# Designing an antibody against an Archaeoglobus fulgidus protein

The target is the putative 6-carboxy-5,6,7,8-tetrahydropterin synthase from Archaeoglobus fulgidus.

Target sequence: MEEEMIIGISTSFSAAHSIPGHKKCGKVHGHNFKVEVEISGKVKENGMVMDFFDLKRIVNEVVAKFDHTLLNEQIEIPTSENICLRIFSELAEKGLNVRRVRVAENEDKWAEIRR

Starting antibody Fv, with each chain numbered sequentially: VH: EVQLVQSGAEVKKPGSSVKVSCKASGGIFYVLGFSWVRQAPGQGLEWMGVIVLLIDTTNYAQKFQGRVTITADESTSTAYMELSSLRSEDTAVYYCARVIFWSKLLAYWGQGTLVTVSS VL: NFMLTQPHSVSESPGKTVTISCTRSSGNIGKSFVQWYQQRPGSAPTTVIYENNKRPSGVPDRFSGSIDSSSNSASLTISGLKTEDEADYYCQSSEIGSYIIVFGGGTKLTVL

Co-folded model of the target and the binder:
């Protein structure tokens, strides 16, 4: 049994937001946000850190709150950075050893936190 | 259960400094920030500043800029607030609180620390 | 910077409804979240409303919050008023683009 192994999944949600005080993004608009999550842990006797279906279920529980919503009702300033930080925090509170979260509003624009 | 336990009451002389501690238990230390709020006798709540641990950022109310320092130590699960150049107007109960950075809600509060500044 | 103005005191009889206002002096109150805290003498504040209109677990549904953009204000409404609701109430909002937090001056609620 080595040090910790990293595993990851991706998911997505569709939501609208506006960025208060921003000149270009201050009006409500929508994106299909892609979310990438990496966790670490020891490989157990069954050969897994965690079942990928369980990991994806937990991550989807967190992101489902945002899907088909106006993010401003849940996040004061719903930038990709703040969405990313919130998802990181909620997954950590669910007991995951979260190592990376990335939130992309499209292929070109994304925010990421690593720990 | 998130709990915040603050250091005990202090009596200080004008011109000195005070450092109040706030030990956190329960939850994940770095995912919430710490904010400090004071309340002078018979007065309302006055926000002093915040540290947001996940992004290593501090912000202070303009009134306290230059006199207040807020820090946190993950290894001891403890936040600190130091207020320098004390005056009699600084006599207050000082609260620490855990702050949810995306809403700025002060979700959990310590019991408060009375700091009395007198000669 | 902005100020949040609350009435200094309000009073009402048990079983009735009271509304406590919180008016923002500048900027749009609807662009930041408003929280409401209850404080009893000798105790730390506790949350009764967060994110404008949400209740923490254990806060009864007779507590509600609302935003009125036309008056640039928030309101805390307590229906079915009980004697244990007697406390000081503070609204809180924030400055956009920073982590600056502002409290209202507080409202003493008396239940007669």
């Amino acid at each position: 049994m080595e040090e910790e192994m990293i595993i990851g999944i991706s998911t997505s949600f569709s939501a609208a937001h506006s960025i208060p005080g921003h000149k270009k993004c201050g009006k409500v608009h929508g994106h299909n946000f892609k979310v990438e999550v990496e966790i670490s842990g020891k490989v157990k006797e069954n050969g897994m850190v965690m079942d990928f279906f369980d990991l994806k279920r937990i991550v989807n529980e967190v992101v489902a709150k945002f899907d088909h919503t106006l993010l401003n009702e849940q996040i004061e300033i719903p930038t990709s950075e703040n969405i990313c930080l919130r998802i990181f925090s909620e997954l950590a509170e669910k007991g995951l050893n979260v190592r990376r979260v990335r939130v992309a509003e499209n292929e070109d624009k994304w925010a990421e936190i690593r720990r | 259960e998130v709990q915040l336990v603050q250091s005990g009451a202090e009596v200080k002389k004008p011109g000195s400094s005070v450092k109040v501690s706030c030990k956190a238990s329960g939850g994940i230390f770095y995912v919430l920030g710490f904010s400090w709020v004071r309340q002078a006798p018979g007065q309302g709540l006055e926000w002093m500043g915040v540290i947001v641990l996940l992004i290593d950022t501090t912000n202070y109310a303009q009134k306290f800029q230059g006199r207040v320092t807020i820090t946190a130590d993950e290894s001891t699960s403890t936040a600190y607030m130091e207020l320098s150049s004390l005056r009699s107007e600084d006599t207050a109960v000082y609260y620490c609180a855990r702050v949810i950075f995306w809403s700025k809600l002060l979700a959990y509060w310590g019991q408060g620390t009375l700091v009395t500044v007198s000669s | 910077n902005f100020m949040l103005t609350q009435p200094h005191s309000v009073s009402e009889s048990p079983g009735k409804t009271v509304t406590i206002s919180c008016t923002r002096s500048s900027g749009n109150i609807g662009k930041s979240f408003v929280q409401w805290y209850q404080q009893r003498p000798g105790s730390a504040p506790t949350t009764v409303i967060y994110e404008n209109n949400k209740r923490p677990s254990g806060v009864p549904d007779r507590f509600s919050g609302s935003i009125d953009s036309s008056s640039n204000s928030a309101s805390l409404t307590i229906s079915g008023l009980k004697t244990e609701d007697e406390a000081d109430y503070y609204c809180q909002s924030s400055e956009i683009g920073s982590y600056i937090i502002v409290f209202g001056g507080g409202t003493k609620l008396t239940v007669l």

All structures and binding outcomes here are computed predictions, not measurements.

## The target's Glu76 loop and neighboring helix

Problem 1: Light Ser94 hydrogen-bonds to target Glu76. What does S94K do?

Solution: It is predicted to diminish binding, so the starting design remains the reference, our best so far. The lysine forms a salt bridge with target Glu76, but heavy Trp102 loses its backbone hydrogen bond to that residue. The longer side chain may disturb a crowded site.

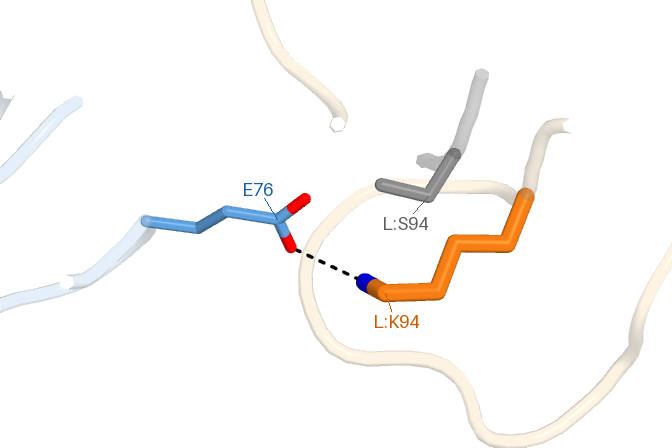
Light S94K beside target Glu76, with the old side chain gray, the new one orange and the target blue. Dashes in these pictures mark polar contacts in a single prediction; the text follows the consensus of the predictions, so the two can differ.

Problem 2: Heavy Tyr30 rests against target Phe88 and Arg115, and heavy Phe101 against target Leu85 and Arg86. What happens with Y30D and F101Y together?

Solution: The pair is predicted to destabilize the complex. Heavy Asp30 forms a salt bridge with target Arg115, and heavy Tyr101 hydrogen-bonds to the backbone of target Asn82 and Arg86. These bonds may not repay the packing that heavy positions 30 and 54 lose against target Phe88.

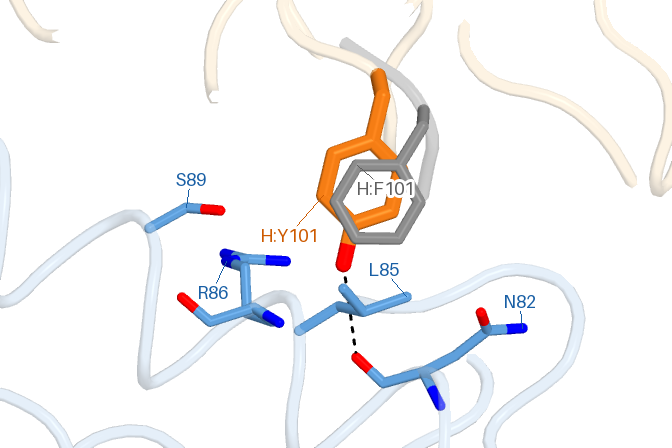
Heavy F101Y with target Asn82, Leu85, Arg86 and Ser89.

Problem 3: Heavy Ile28 lies against target Glu93. How does I28V fare?

Solution: It is expected to enhance affinity slightly and becomes the reference. Valine keeps the contact and adds a backbone hydrogen bond to target Glu93, perhaps because a smaller side chain lets the loop settle closer.

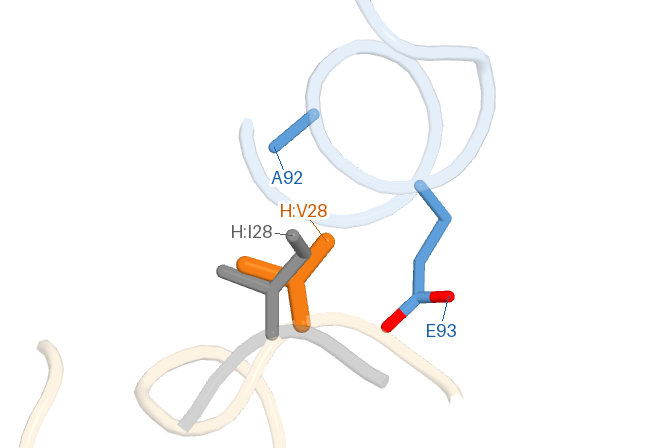
Heavy I28V beside target Ala92 and Glu93.

## In and around the antibody's CDR3 loops

Problem 4: Light Ile96 touches target Pro20 and Ile77, while heavy Thr57 and light Ile101 have no lasting target contact. What follows from heavy T57I with light I96Y and I101L?

Solution: The set is predicted to be tolerated, without gain, and is not kept. Light Tyr96 preserves the packing and hydrogen-bonds to the backbone of target Pro20. Heavy Trp102 and light Ser94 lose their hydrogen bonds to target Glu76, possibly offsetting this.

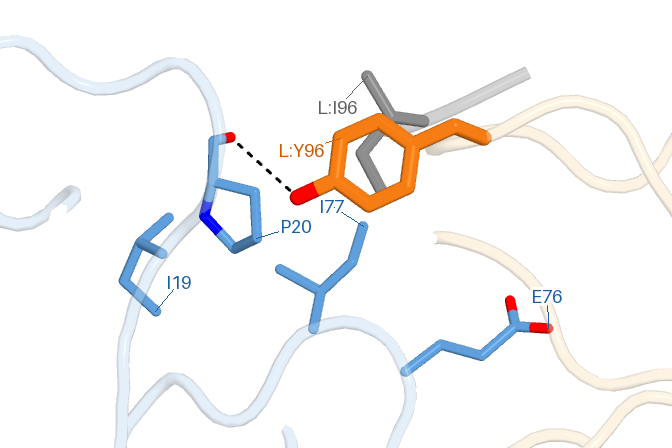
Light I96Y among target Ile19, Pro20, Glu76 and Ile77.

Problem 5: Heavy Lys104 forms a salt bridge with target Glu76, which heavy Ser103 only grazes. Light Gly97 brushes target Ile77. What about heavy S103D and K104W with light G97W?

Solution: This is a poorer predicted binder. Light Trp97 packs against target Ile77, but the salt bridge disappears, as does the hydrogen bond from light Lys54 to target Glu73. Removing a positive charge and adding a negative one probably suits this acidic patch badly.

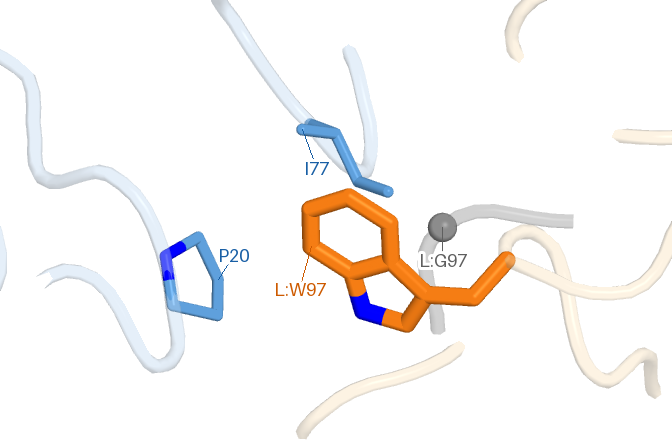
Light G97W near target Pro20 and Ile77.

Problem 6: Heavy Ala107 makes no regular contact with the target. Does A107D matter?

Solution: It is predicted to boost binding and is carried forward. The aspartate has no steady target partner either, although heavy Val31 gains a backbone hydrogen bond to target Ser89. Any effect is probably indirect.

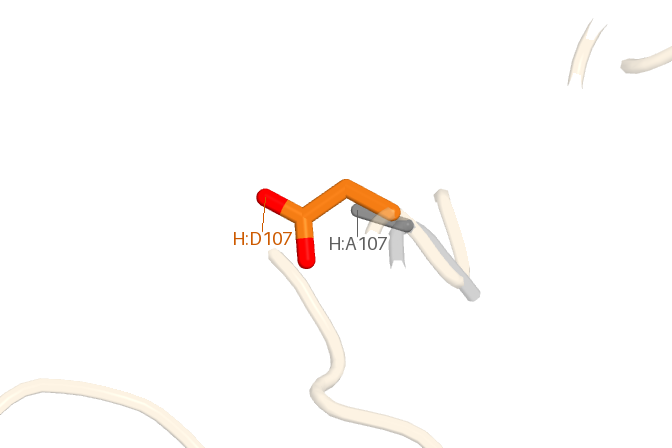
Heavy A107D, with no target residue close enough to draw.

Problem 7: Heavy Phe101 leans on target Leu85, while heavy Thr57 and light Ile101 still lack target partners. How do heavy T57I and F101P perform with light I101L?

Solution: Together they are predicted to stabilize the complex, and all three join the reference. Heavy Pro101 still meets target Leu85, light Lys31 gains target Pro20, and light Ile96 loses its packing against target Ile77. Proline may stiffen the loop in a useful shape, but its contribution is not isolated.

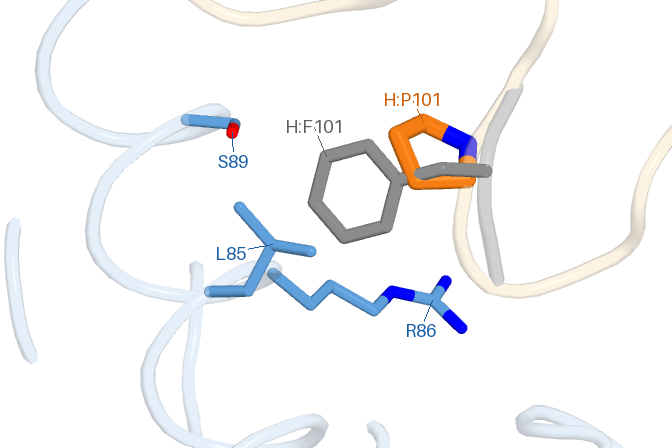
Heavy F101P with target Leu85, Arg86 and Ser89.

Problem 8: Light Ile96 now only skims target Ile77, and heavy Gly33 has no sustained target contact. What do heavy G33A and light I96Y bring?

Solution: The result is a slightly better predicted binder, and both substitutions are kept. Light Tyr96 packs against target Pro20 and Ile77 and hydrogen-bonds to the proline's backbone. Heavy Ala33 gains no contact, and heavy Val31 loses its hydrogen bond to target Ser89. Either substitution could supply the small gain.

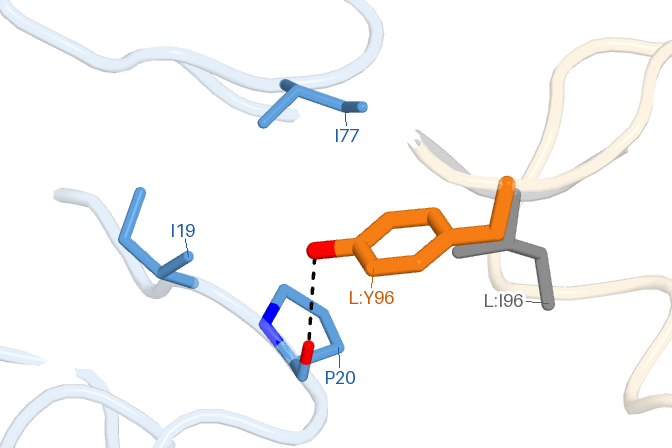
Light I96Y beside target Ile19, Pro20 and Ile77.

## The target's helix face and Pro20 loop

Problem 9: Heavy Val31 sits against target Ser89 and Glu93, and light Glu51 grazes target Glu73 and Gln74. What is the effect of heavy V31T with light E51S?

Solution: Predicted binding hardly moves, so the reference stands. Heavy Thr31 keeps only target Ser89, and light Ser51 has no steady contact. Target Glu93 trades its hydrogen bond with heavy Val28 for a salt bridge with heavy Arg98, perhaps an even exchange.

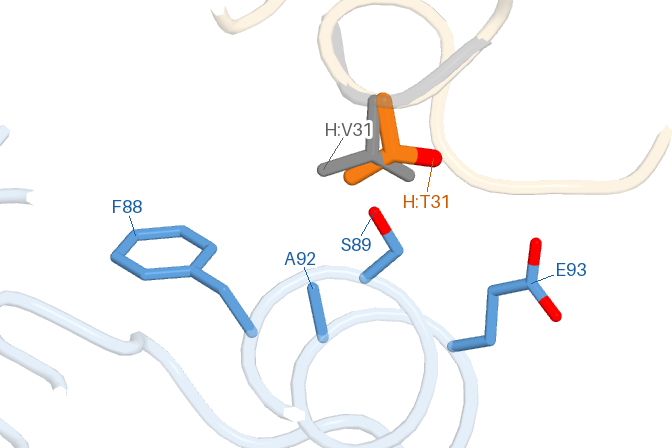
Heavy V31T with target Phe88, Ser89, Ala92 and Glu93.

Problem 10: Heavy Leu54 contacts target Leu85, Phe88 and Ile113. What does L54E do there?

Solution: It is predicted to be severely damaging. Of those three partners, glutamate retains only Leu85, and heavy Val28 and Val31 let go of target Glu93. The likely cause is the cost of pulling a charge out of water and onto a hydrophobic patch.

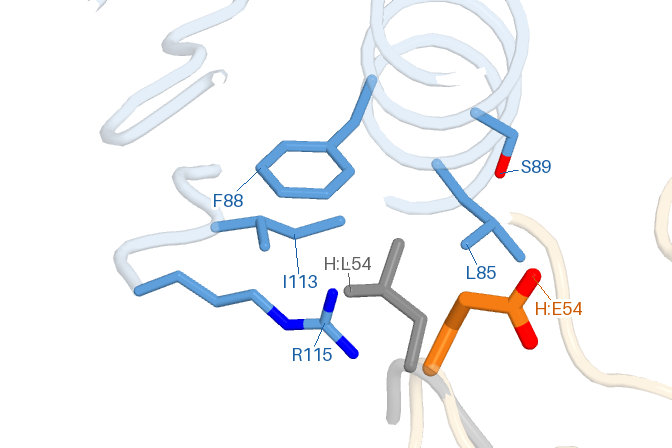
Heavy L54E among target Leu85, Phe88, Ser89, Ile113 and Arg115.

Problem 11: Light Lys31 touches target Pro20, while heavy Ile100 and light Asn28 have no consistent target contact. How does heavy I100L fare with light N28D and K31L?

Solution: Expected affinity is about the same, and none is kept. Light Leu31 still meets target Pro20, suggesting that this contact needs no charge. The other two positions remain unengaged.

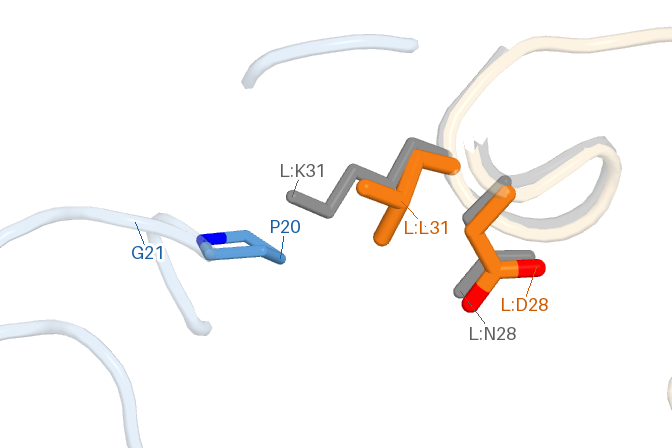
Light K31L and N28D near target Pro20 and Gly21.

## Heavy CDR1 and target Glu93

Problem 12: Heavy Gly27 and light Gly97 lightly touch target Glu93 and Ile77, respectively, and heavy Lys104 pairs with target Glu76. What comes of heavy G27R and K104I with light G97L?

Solution: The combination is expected to reduce affinity. Heavy Arg27 gains a salt bridge with target Glu93, and light Leu97 packs against target Ile77. As in round 5, however, the salt bridge to target Glu76 and the hydrogen bond to target Glu73 vanish, plausibly outweighing the gains.

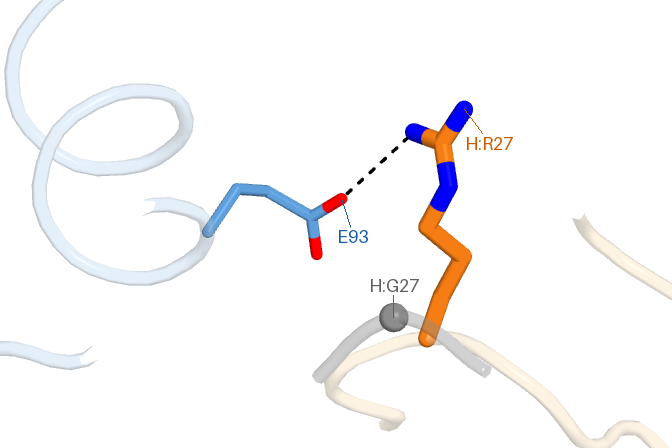
Heavy G27R beside target Glu93.

Problem 13: Heavy Gly27 brushes target Glu93, and heavy Val31 rests on target Ser89 and Glu93. What happens with G27Q and V31I?

Solution: They make a far poorer predicted binder. Heavy Gln27 hydrogen-bonds to target Glu93, and heavy Ile31 meets target Phe88, Ala92 and Glu93. Heavy Val28 loses target Glu93, and heavy Glu74 loses its salt bridge to target Arg115, suggesting that the added bulk shifts this edge of the interface.

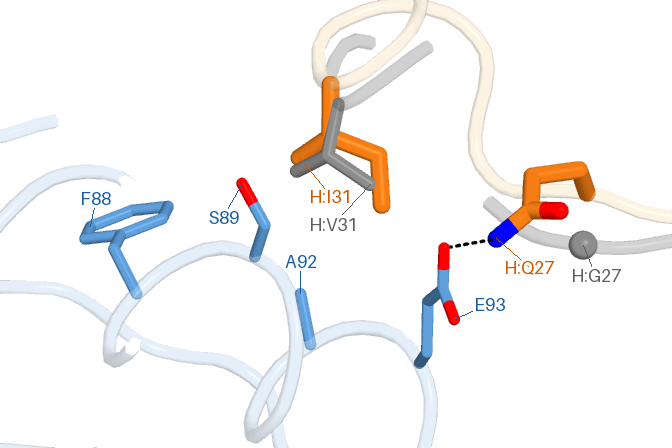
Heavy V31I and G27Q with target Phe88, Ser89, Ala92 and Glu93.

Problem 14: Heavy Tyr30 contacts target Phe88 and Arg115, heavy Val31 contacts target Ser89 and Glu93, and light Glu51 skims target Glu73 and Gln74. What about heavy Y30Q and V31K with light E51H?

Solution: These are predicted to diminish binding sharply. Heavy Gln30 scarcely reaches target Arg115, heavy Lys31 brings a like charge near it, and its salt bridge with heavy Glu74 breaks. Light His51 stays marginal. Repulsion and lost aromatic packing are both plausible causes.

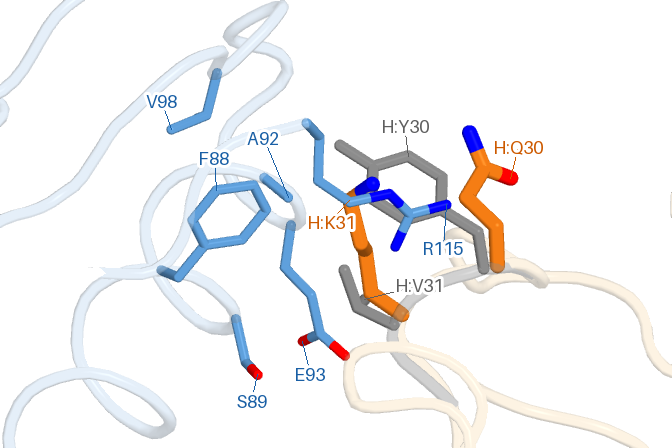
Heavy V31K and Y30Q near target Phe88, Ala92, Glu93 and Arg115.

Problem 15: Heavy Gly27 only just reaches target Glu93. What does G27N do alone?

Solution: It is predicted to be tolerated but is not adopted. Asparagine packs against target Glu93 and hydrogen-bonds to it, while heavy Val28 and Val31 lose that residue. The new contacts seem merely to replace old ones.

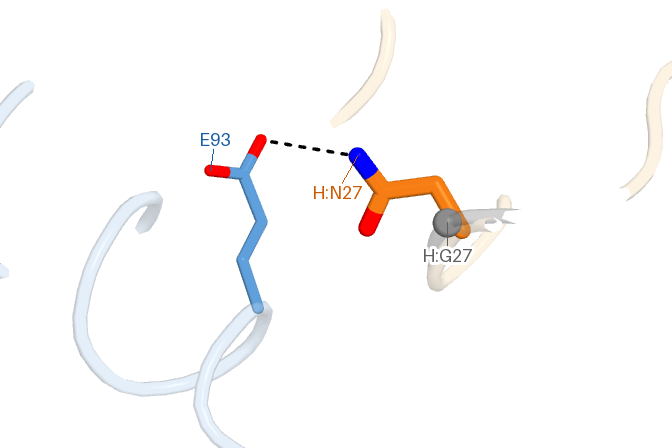
Heavy G27N next to target Glu93.

## Light CDR3 and target Ile77

Problem 16: Light Gly97 grazes target Ile77. How does G97L fare alone?

Solution: Predicted binding is essentially unchanged, and glycine stays. Leucine packs against target Ile77, apparently to little benefit. This points to the heavy chain substitutions as the likelier trouble in round 12.

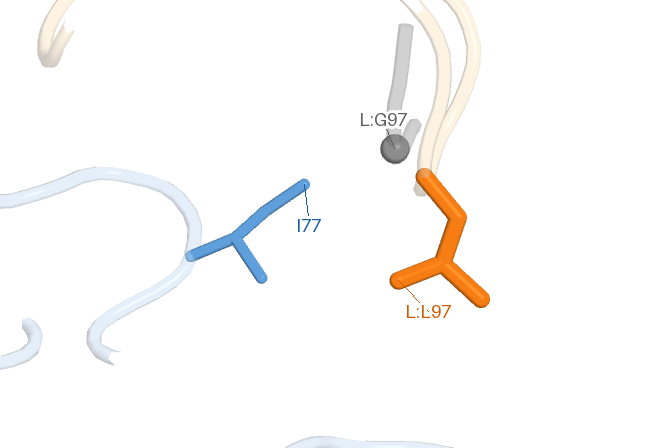
Light G97L beside target Ile77.

Problem 17: Light Tyr96 contacts target Pro20 and Ile77 and hydrogen-bonds to the proline's backbone. What does Y96V change?

Solution: Affinity is expected to stay about level, so the reference holds. Valine keeps only the packing against target Pro20, suggesting that the tyrosine's other contacts add little.

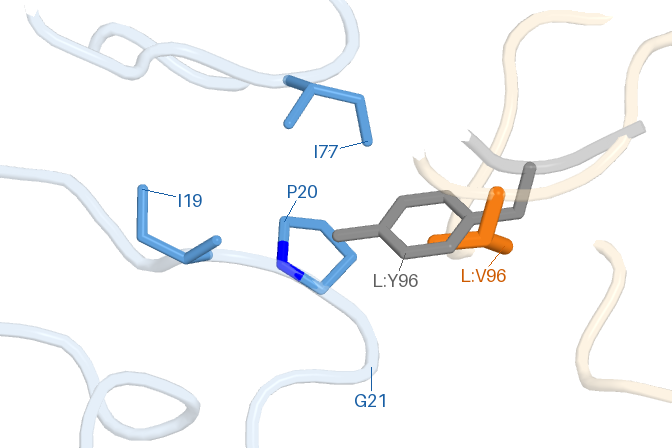
Light Y96V with target Ile19, Pro20, Gly21 and Ile77.

## The whole interface

The best design comes from round 8 and is a far better predicted binder than the start, with a confidently modelled interface. It carries heavy I28V, G33A, T57I, F101P and A107D, plus light I96Y and I101L.

Final sequence: VH: EVQLVQSGAEVKKPGSSVKVSCKASGGVFYVLAFSWVRQAPGQGLEWMGVIVLLIDITNYAQKFQGRVTITADESTSTAYMELSSLRSEDTAVYYCARVIPWSKLLDYWGQGTLVTVSS VL: NFMLTQPHSVSESPGKTVTISCTRSSGNIGKSFVQWYQQRPGSAPTTVIYENNKRPSGVPDRFSGSIDSSSNSASLTISGLKTEDEADYYCQSSEYGSYILVFGGGTKLTVL

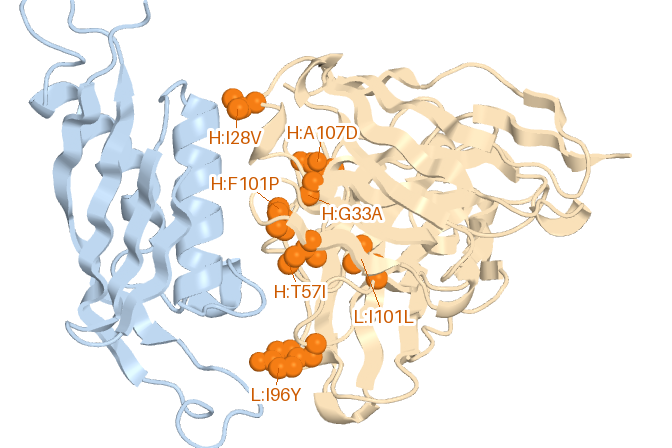
The final complex, with the target pale blue, the binder pale orange and side chains that differ from the start as orange spheres.

The predictions favor hydrophobic cover for target Leu85, Phe88 and Ile113. Heavy Leu54 has the clearest support, with heavy Tyr30, Ile55 and Pro101 alongside. They also favor a compact residue at heavy 31 and an intact salt bridge from heavy Glu74 to target Arg115, although that evidence comes from combined substitutions.

Around target Glu76, the favored arrangement is a positive charge at heavy 104 and a small hydrogen-bonding residue at light 94. The aromatic heavy Trp102 and light Phe33 hold the same loop, and light Lys54 bonds to the backbone of target Glu73, though none of these three is tested by substitution. Target Pro20 accepts varied packing partners at light 31 and 96, and aspartate is favored over alanine at heavy 107 despite having no steady contact.

The predictions argue against a negative charge on the hydrophobic patch, a positive charge beside target Arg115, and new polar contacts that come at the expense of established ones.